Researcher: The target is deoxyribose-phosphate aldolase: MNIAKMIDHTLLKPNATKSEIEKLCNEAKEYGFASVCINPCFVDLAYSMLKDTDVKVCTVIGFPLGANTIESKVFEAVDAVKRGATEVDMVLNVSMLKSGDYDYVKKEIEEVVKAVKSYGDIVVKVILETCYLTDEEKVKACQLTREAGADFVKTSTGFGPGGATVEDVKLMRQTVGENFGVKASGCVRTAEDAKAMIEAGANRIGASAGVKIAEEWNKLKMS

The starting minibinder is: VNETPVERIRRRFATASYERRIAQVQRSLRQAQAAGDANSPESLAFQRKLRRQIRRLRRELREVQ

Folding the sequences together gives this model.
């Protein structure tokens, strides 16, 4: 197993600098990570550094609150794809899910998916922010995401009070089945953490400690 | 050596993912070819991009099978 190809190497802090993003991109190339995951204002920079490599540019949409209007999320997602992103991690509207407005939640995801996939091979991941959800709401959000034509459900923004848990990843995998993506993010810091999430059913890991995870994984052989 | 359960799930996911993505890009290519501006330089460049994506996705699909 090549753990590096499962890692979205992440820097989303609000005070990240261009030089930190450049370092992130260089690390992703060196280790062969699946992507870098960065704020939308850095998509042009990341694309310029990665366009001739296998490393994808991933950005976030409506992040971290998910409270933006549908039209604003669609505009932001399309703008990012035009700048070179091929993966977008949108935050689900948690308020509308908690309000029981499932038609709104599904429509929002559908509109983002439709708009970005018209530009080519674009992967859409939906962040549920599981720390705010009951198990019933996690199941419902996963179902809506799959029905709307997205590619992944993702646990966490990293800005909420909790991150990925084994229990949530198992529930998400059970809900979406074997043919859909599950991304664990938030509080994944070590190869041991990553192993637990993969065994629970994750097939992508969002982590700021991607280099440490990859190096520990190789040393431990994880066989 | 047998494939582990985790490896099997990842392979099945990867196969299904590539198949869906190929189909989606093929639909987009057909739509671009059918549009009124299909022969514009911008549309032809977009069509070339989509064909490259399909070739890449097919290559990657073979590698996981």

How does it sit?

Modeller: All structures and binding outcomes here are computed, not measured. On the binder's first helix, F13 rests against target F152, F180, G181 and N203. Binder R21 and V25 join Q53, R56 and L57 of the second helix around D121, in a target loop.

Researcher: Take R to K at position 21 and K to W at position 49. R21 salt-bridges target D121, and K49 hydrogen-bonds to target Y119's backbone. Stronger or weaker binding?

Modeller: Far weaker, by prediction, with no reliable pose. Lysine may replace arginine's broad charged group poorly, but either edit could be responsible.

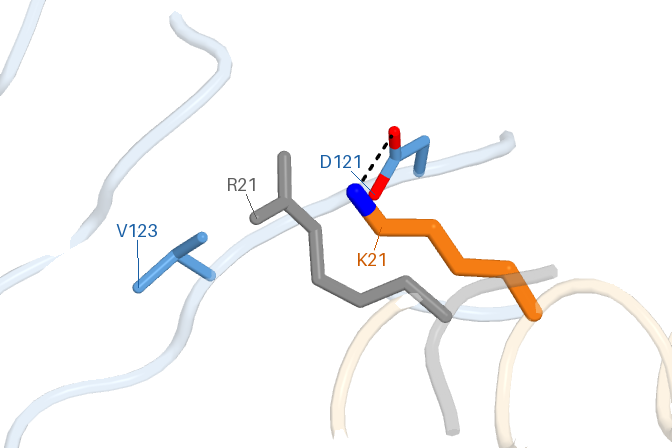
R to K at position 21 near D121 and V123, with the old side chain gray, the new orange and target residues blue. These views use one predicted model apiece and draw its polar contacts as dashes; the text goes by what most predictions agree on, which may be fewer bonds.

Researcher: Do Q to V at position 53 and L to I at position 57 improve binding? Both original residues touch target D121; Q53 also bonds to its backbone and touches target G120.

Modeller: No, predicted binding is far worse, and placement is uncertain. Valine's side chain cannot hydrogen-bond, and both replacements branch near the backbone, which helices tend to disfavor.

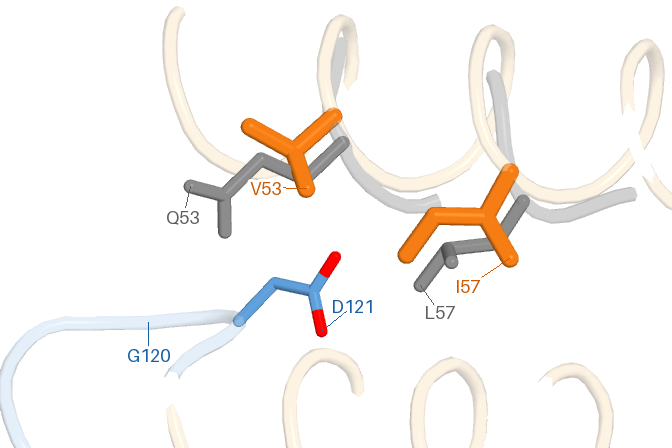
Q to V at position 53 and L to I at position 57, near target G120 and D121.

Researcher: Does binding drop with F to V at position 13 and R to V at position 21? F13 covers the target's F152 patch; R21 pairs with target D121.

Modeller: Yes, it is predicted to drop sharply. No dependable pose emerges. Losing the ring, the charge or both could explain it.

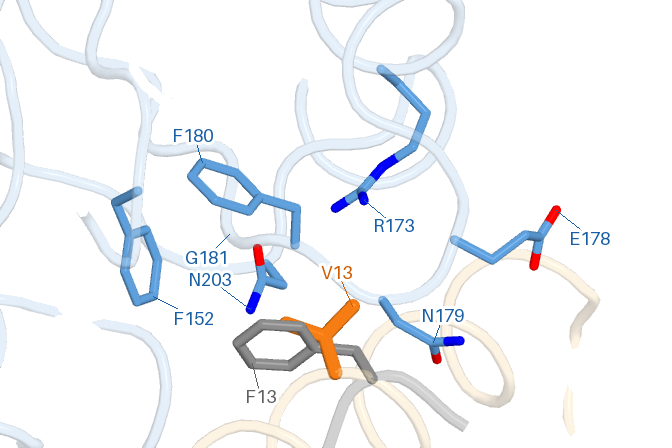
F to V at position 13, near target F152, F180, G181 and N203.

Researcher: Take Q to M at position 53 and L to I at position 57, again replacing contacts with target D121. Stronger or weaker?

Modeller: Far weaker in the model, with no convincing pose. Methionine suits helices but lacks glutamine's amide, which may matter, though isoleucine could be hurting both mutants.

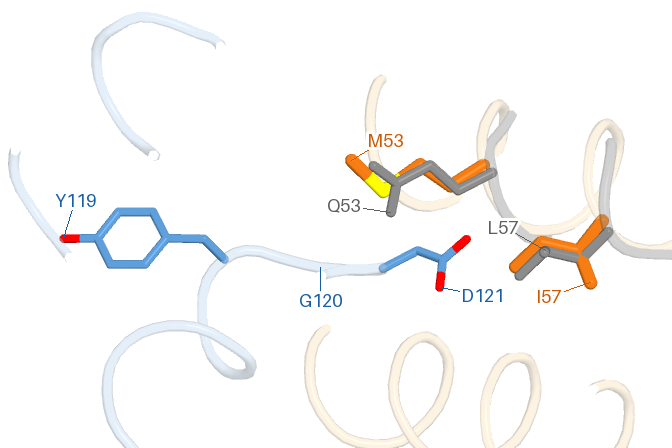
Q to M at position 53 and L to I at position 57, near target Y119, G120 and D121.

Researcher: Does Q to Y at position 53 help alone? Q53 touches target G120 and D121.

Modeller: No, predicted binding worsens. Y53 still meets target G120 but loses the packing and backbone hydrogen bond with D121, suggesting that glutamine helps hold this loop.

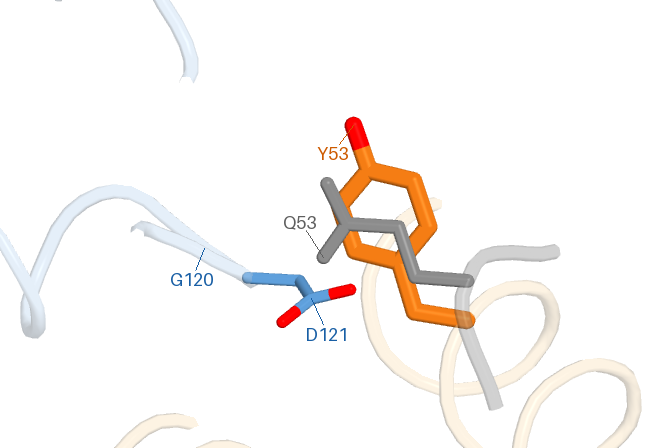
Q to Y at position 53, near target G120 and D121.

Researcher: Consider R to K at position 8 and R to D at position 56. The arginines salt-bridge target E178 and D121 respectively, with R56 also near target K56. Does binding drop?

Modeller: Yes, the prediction falls. Neither replacement holds a lasting contact, so losing one or both bridges probably outweighs any relief of repulsion.

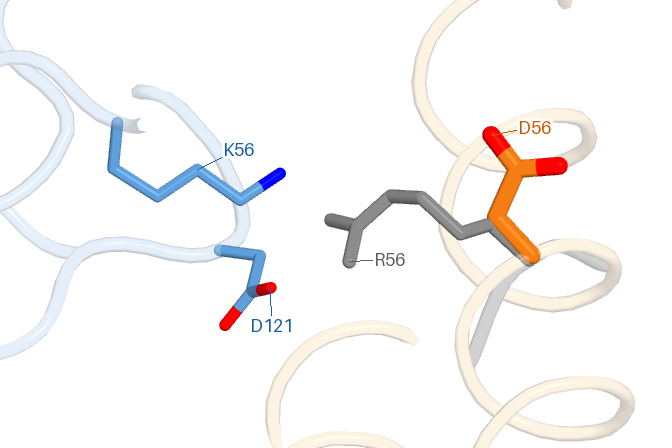
R to D at position 56, near target K56 and D121.

Researcher: Now A to I at position 16 and F to R at position 46. A16 rests on target N179, F46 on target Y119. Stronger or weaker?

Modeller: Weaker, as modelled. The binder sits differently, with I16 making no stable contact and R46 bridging to target D121. That bridge apparently cannot make up for the original packing.

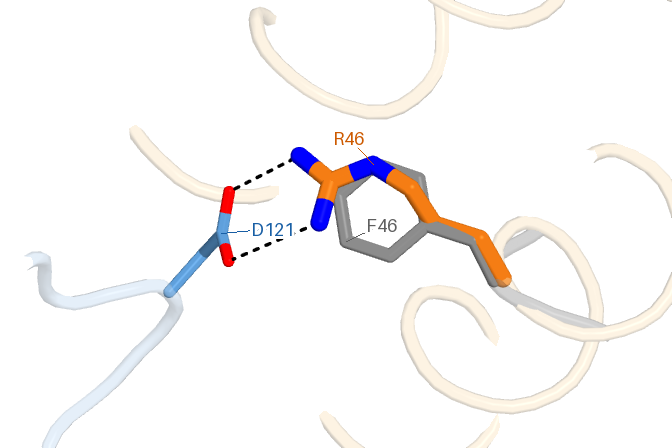
F to R at position 46 near target D121, with the old binder overlaid on the new pose.

Researcher: Does F to W at position 13 make it stick better? F13 contacts target F152, F180, G181 and N203.

Modeller: Yes, predicted binding improves, and this mutant becomes the template for further edits. W13 keeps those contacts, and its backbone hydrogen-bonds to target E178's backbone. The larger ring probably covers the patch more fully.

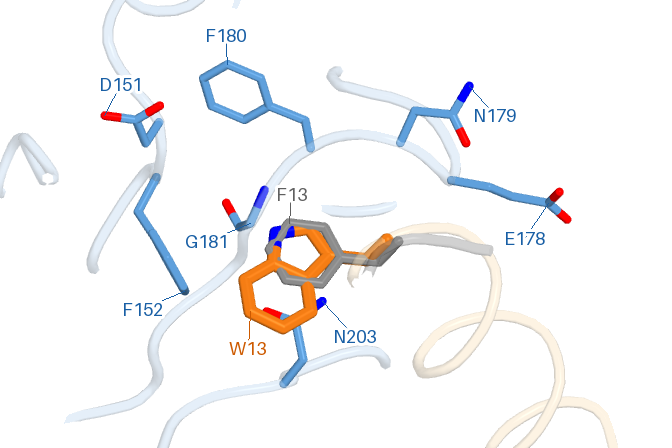
F to W at position 13, near target F152, E178, F180, G181 and N203.

Researcher: Judge R to S at position 21 with R to Y at position 59. R21 bridges to target D121; R59 has no regular partner. Does binding drop?

Modeller: Yes, steeply in the prediction. S21 hydrogen-bonds to target D121, while Y59 stays unengaged. Binder V6 loses target E199, and the bonds to target K117 and Y119 disappear, so the salt bridge may steady the wider interface.

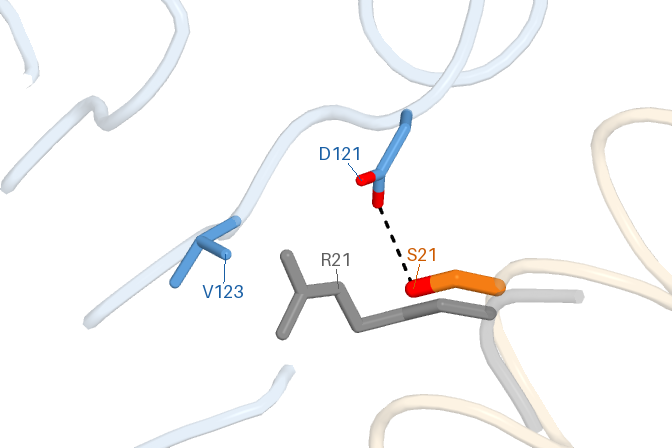
R to S at position 21, near target D121 and V123.

Researcher: Take I to R at position 9 and R to L at position 10. In this template, I9 only grazes target R173, E178 and N203, and R10 has no persistent contact. Stronger or weaker?

Modeller: Far stronger, by prediction, and both edits join the template. R9 bonds to the backbones of target I198 and A202 and rests on G201, despite the positive R173 nearby. L10 nestles against target M1, M6 and N203. Backbone bonding and leucine's hydrophobic fit with methionines could both contribute.

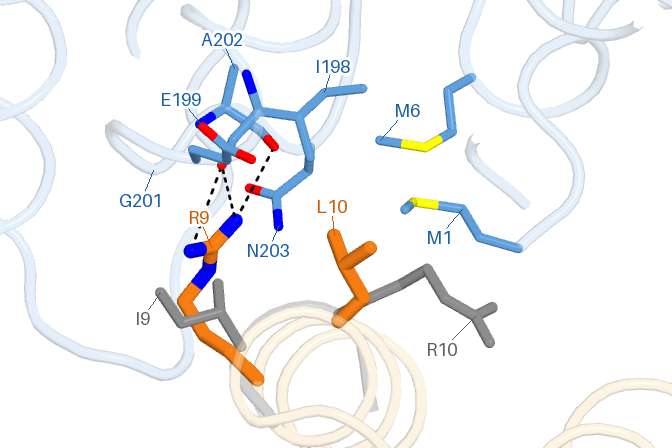
I to R at position 9 and R to L at position 10, near target M1, M6, I198, G201, A202 and N203.

Researcher: L57 lies against target D121. Does L to E at position 57 improve binding?

Modeller: No, computed binding is far worse. E57 still touches target D121, so the two negative charges probably repel.

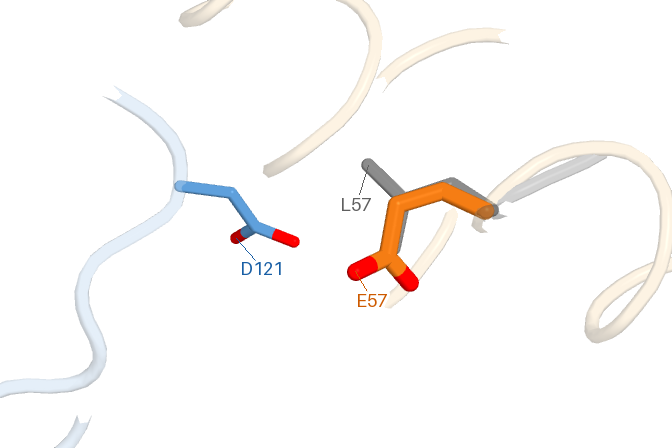
L to E at position 57, near target D121.

Researcher: Consider Q to H at position 24 and S to L at position 28. Q24 touches target K117 and bonds to the backbones of K117 and G120; S28 just brushes target K117. Does binding drop?

Modeller: No, it is predicted to climb, and both edits enter the template. H24 preserves glutamine's contacts, while L28 reaches target S118 and G120, though binder Q53 leaves G120. Leucine's added packing is a plausible cause, but neither edit appears alone.

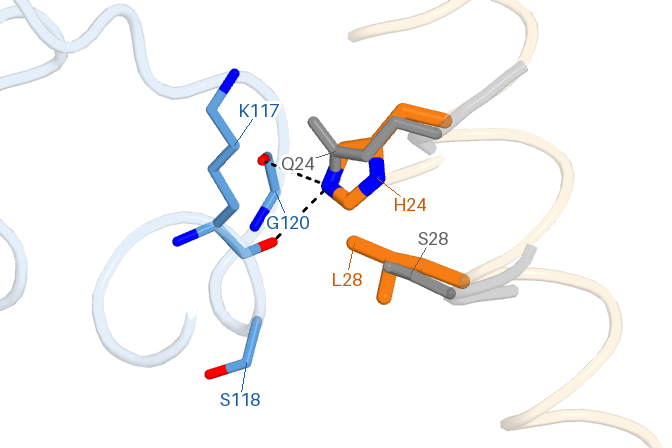
Q to H at position 24 and S to L at position 28, near target K117, S118 and G120.

Researcher: E to R at position 19 changes a residue with no consistent target contact. Stronger or weaker?

Modeller: Neither; predicted binding is about equal, so the template stays. R19 also finds no partner, which probably makes the charge reversal unimportant.

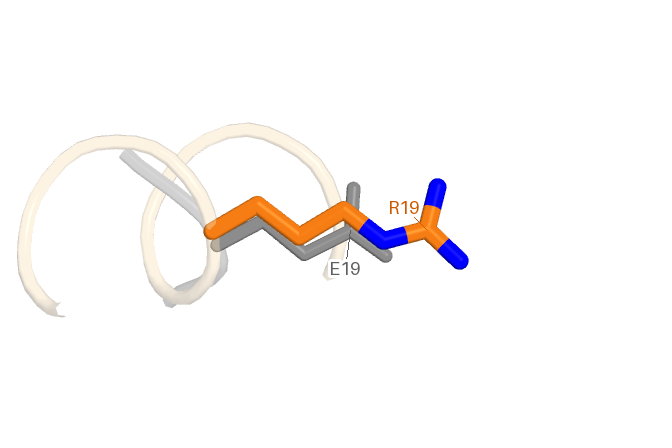
E to R at position 19, with no target residue close enough to draw.

Researcher: Does V to I at position 6 help alongside E to R at position 19? V6 touches target E199; E19 is unengaged.

Modeller: No, modelled binding stays roughly level, and neither edit is kept. I6 meets the same E199 and R19 remains free, so the extra carbon at position 6 seems to add little.

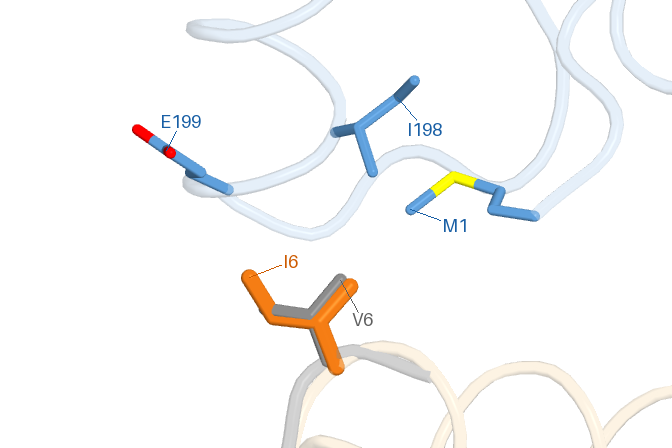
V to I at position 6, near target M1, I198 and E199.

Researcher: Judge K to I at position 49 with R to D at position 56. K49 bonds to target Y119's backbone; R56 now merely sits near the like-charged target K56. Does binding drop?

Modeller: No, the prediction holds about steady, and the template stands. Neither replacement keeps a target contact. Relieved repulsion might offset the lost bond, and R56 no longer has a salt bridge to lose.

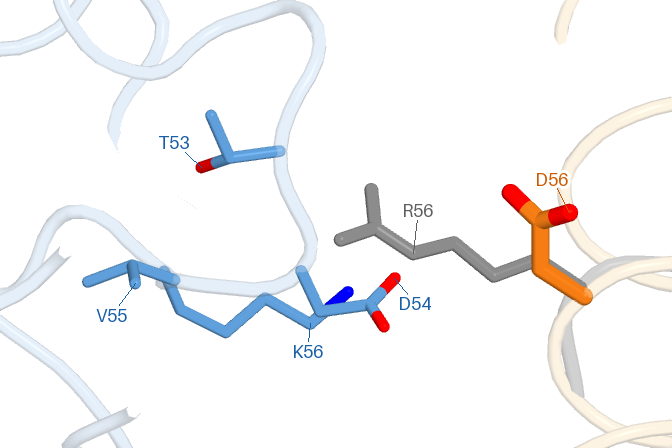
R to D at position 56, near target D54 and K56.

Researcher: Which design ranks best overall?

Modeller: The template carrying R9, L10, W13, H24 and L28. It has a confidently modelled interface and is predicted to bind far better than the start: VNETPVERRLRRWATASYERRIAHVQRLLRQAQAAGDANSPESLAFQRKLRRQIRRLRRELREVQ

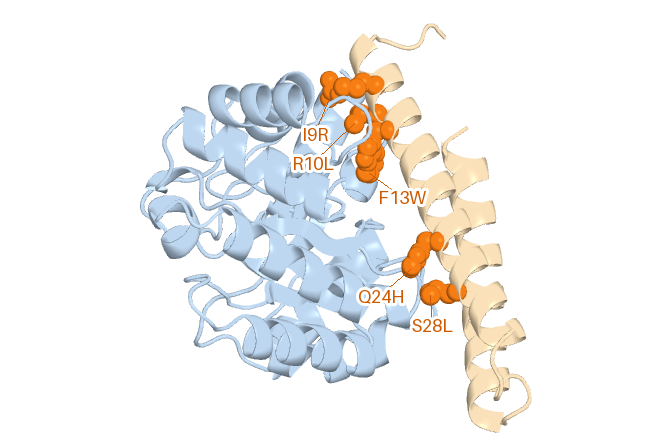
The final complex, with the target pale blue, the binder pale orange and side chains that differ from the start as orange spheres.

Researcher: What does this target want from a binder?

Modeller: The predictions favor a large aromatic, tryptophan, at position 13 against target F152 and F180. They favor arginine at 9 for backbone bonding, together with leucine at 10 against target M1 and M6. Along target K117 to G120, they prefer a hydrogen-bonding side chain at 24 paired with leucine at 28.

Around target D121, they favor keeping the binder's positive R21, polar Q53 and hydrophobic L57. The edits at 6 and 19 make little predicted difference. The predictions argue against an acid at 57 or giving up the amide at 53 and, from paired edits only, against shrinking 13, replacing R21, or changing A16 and F46 together.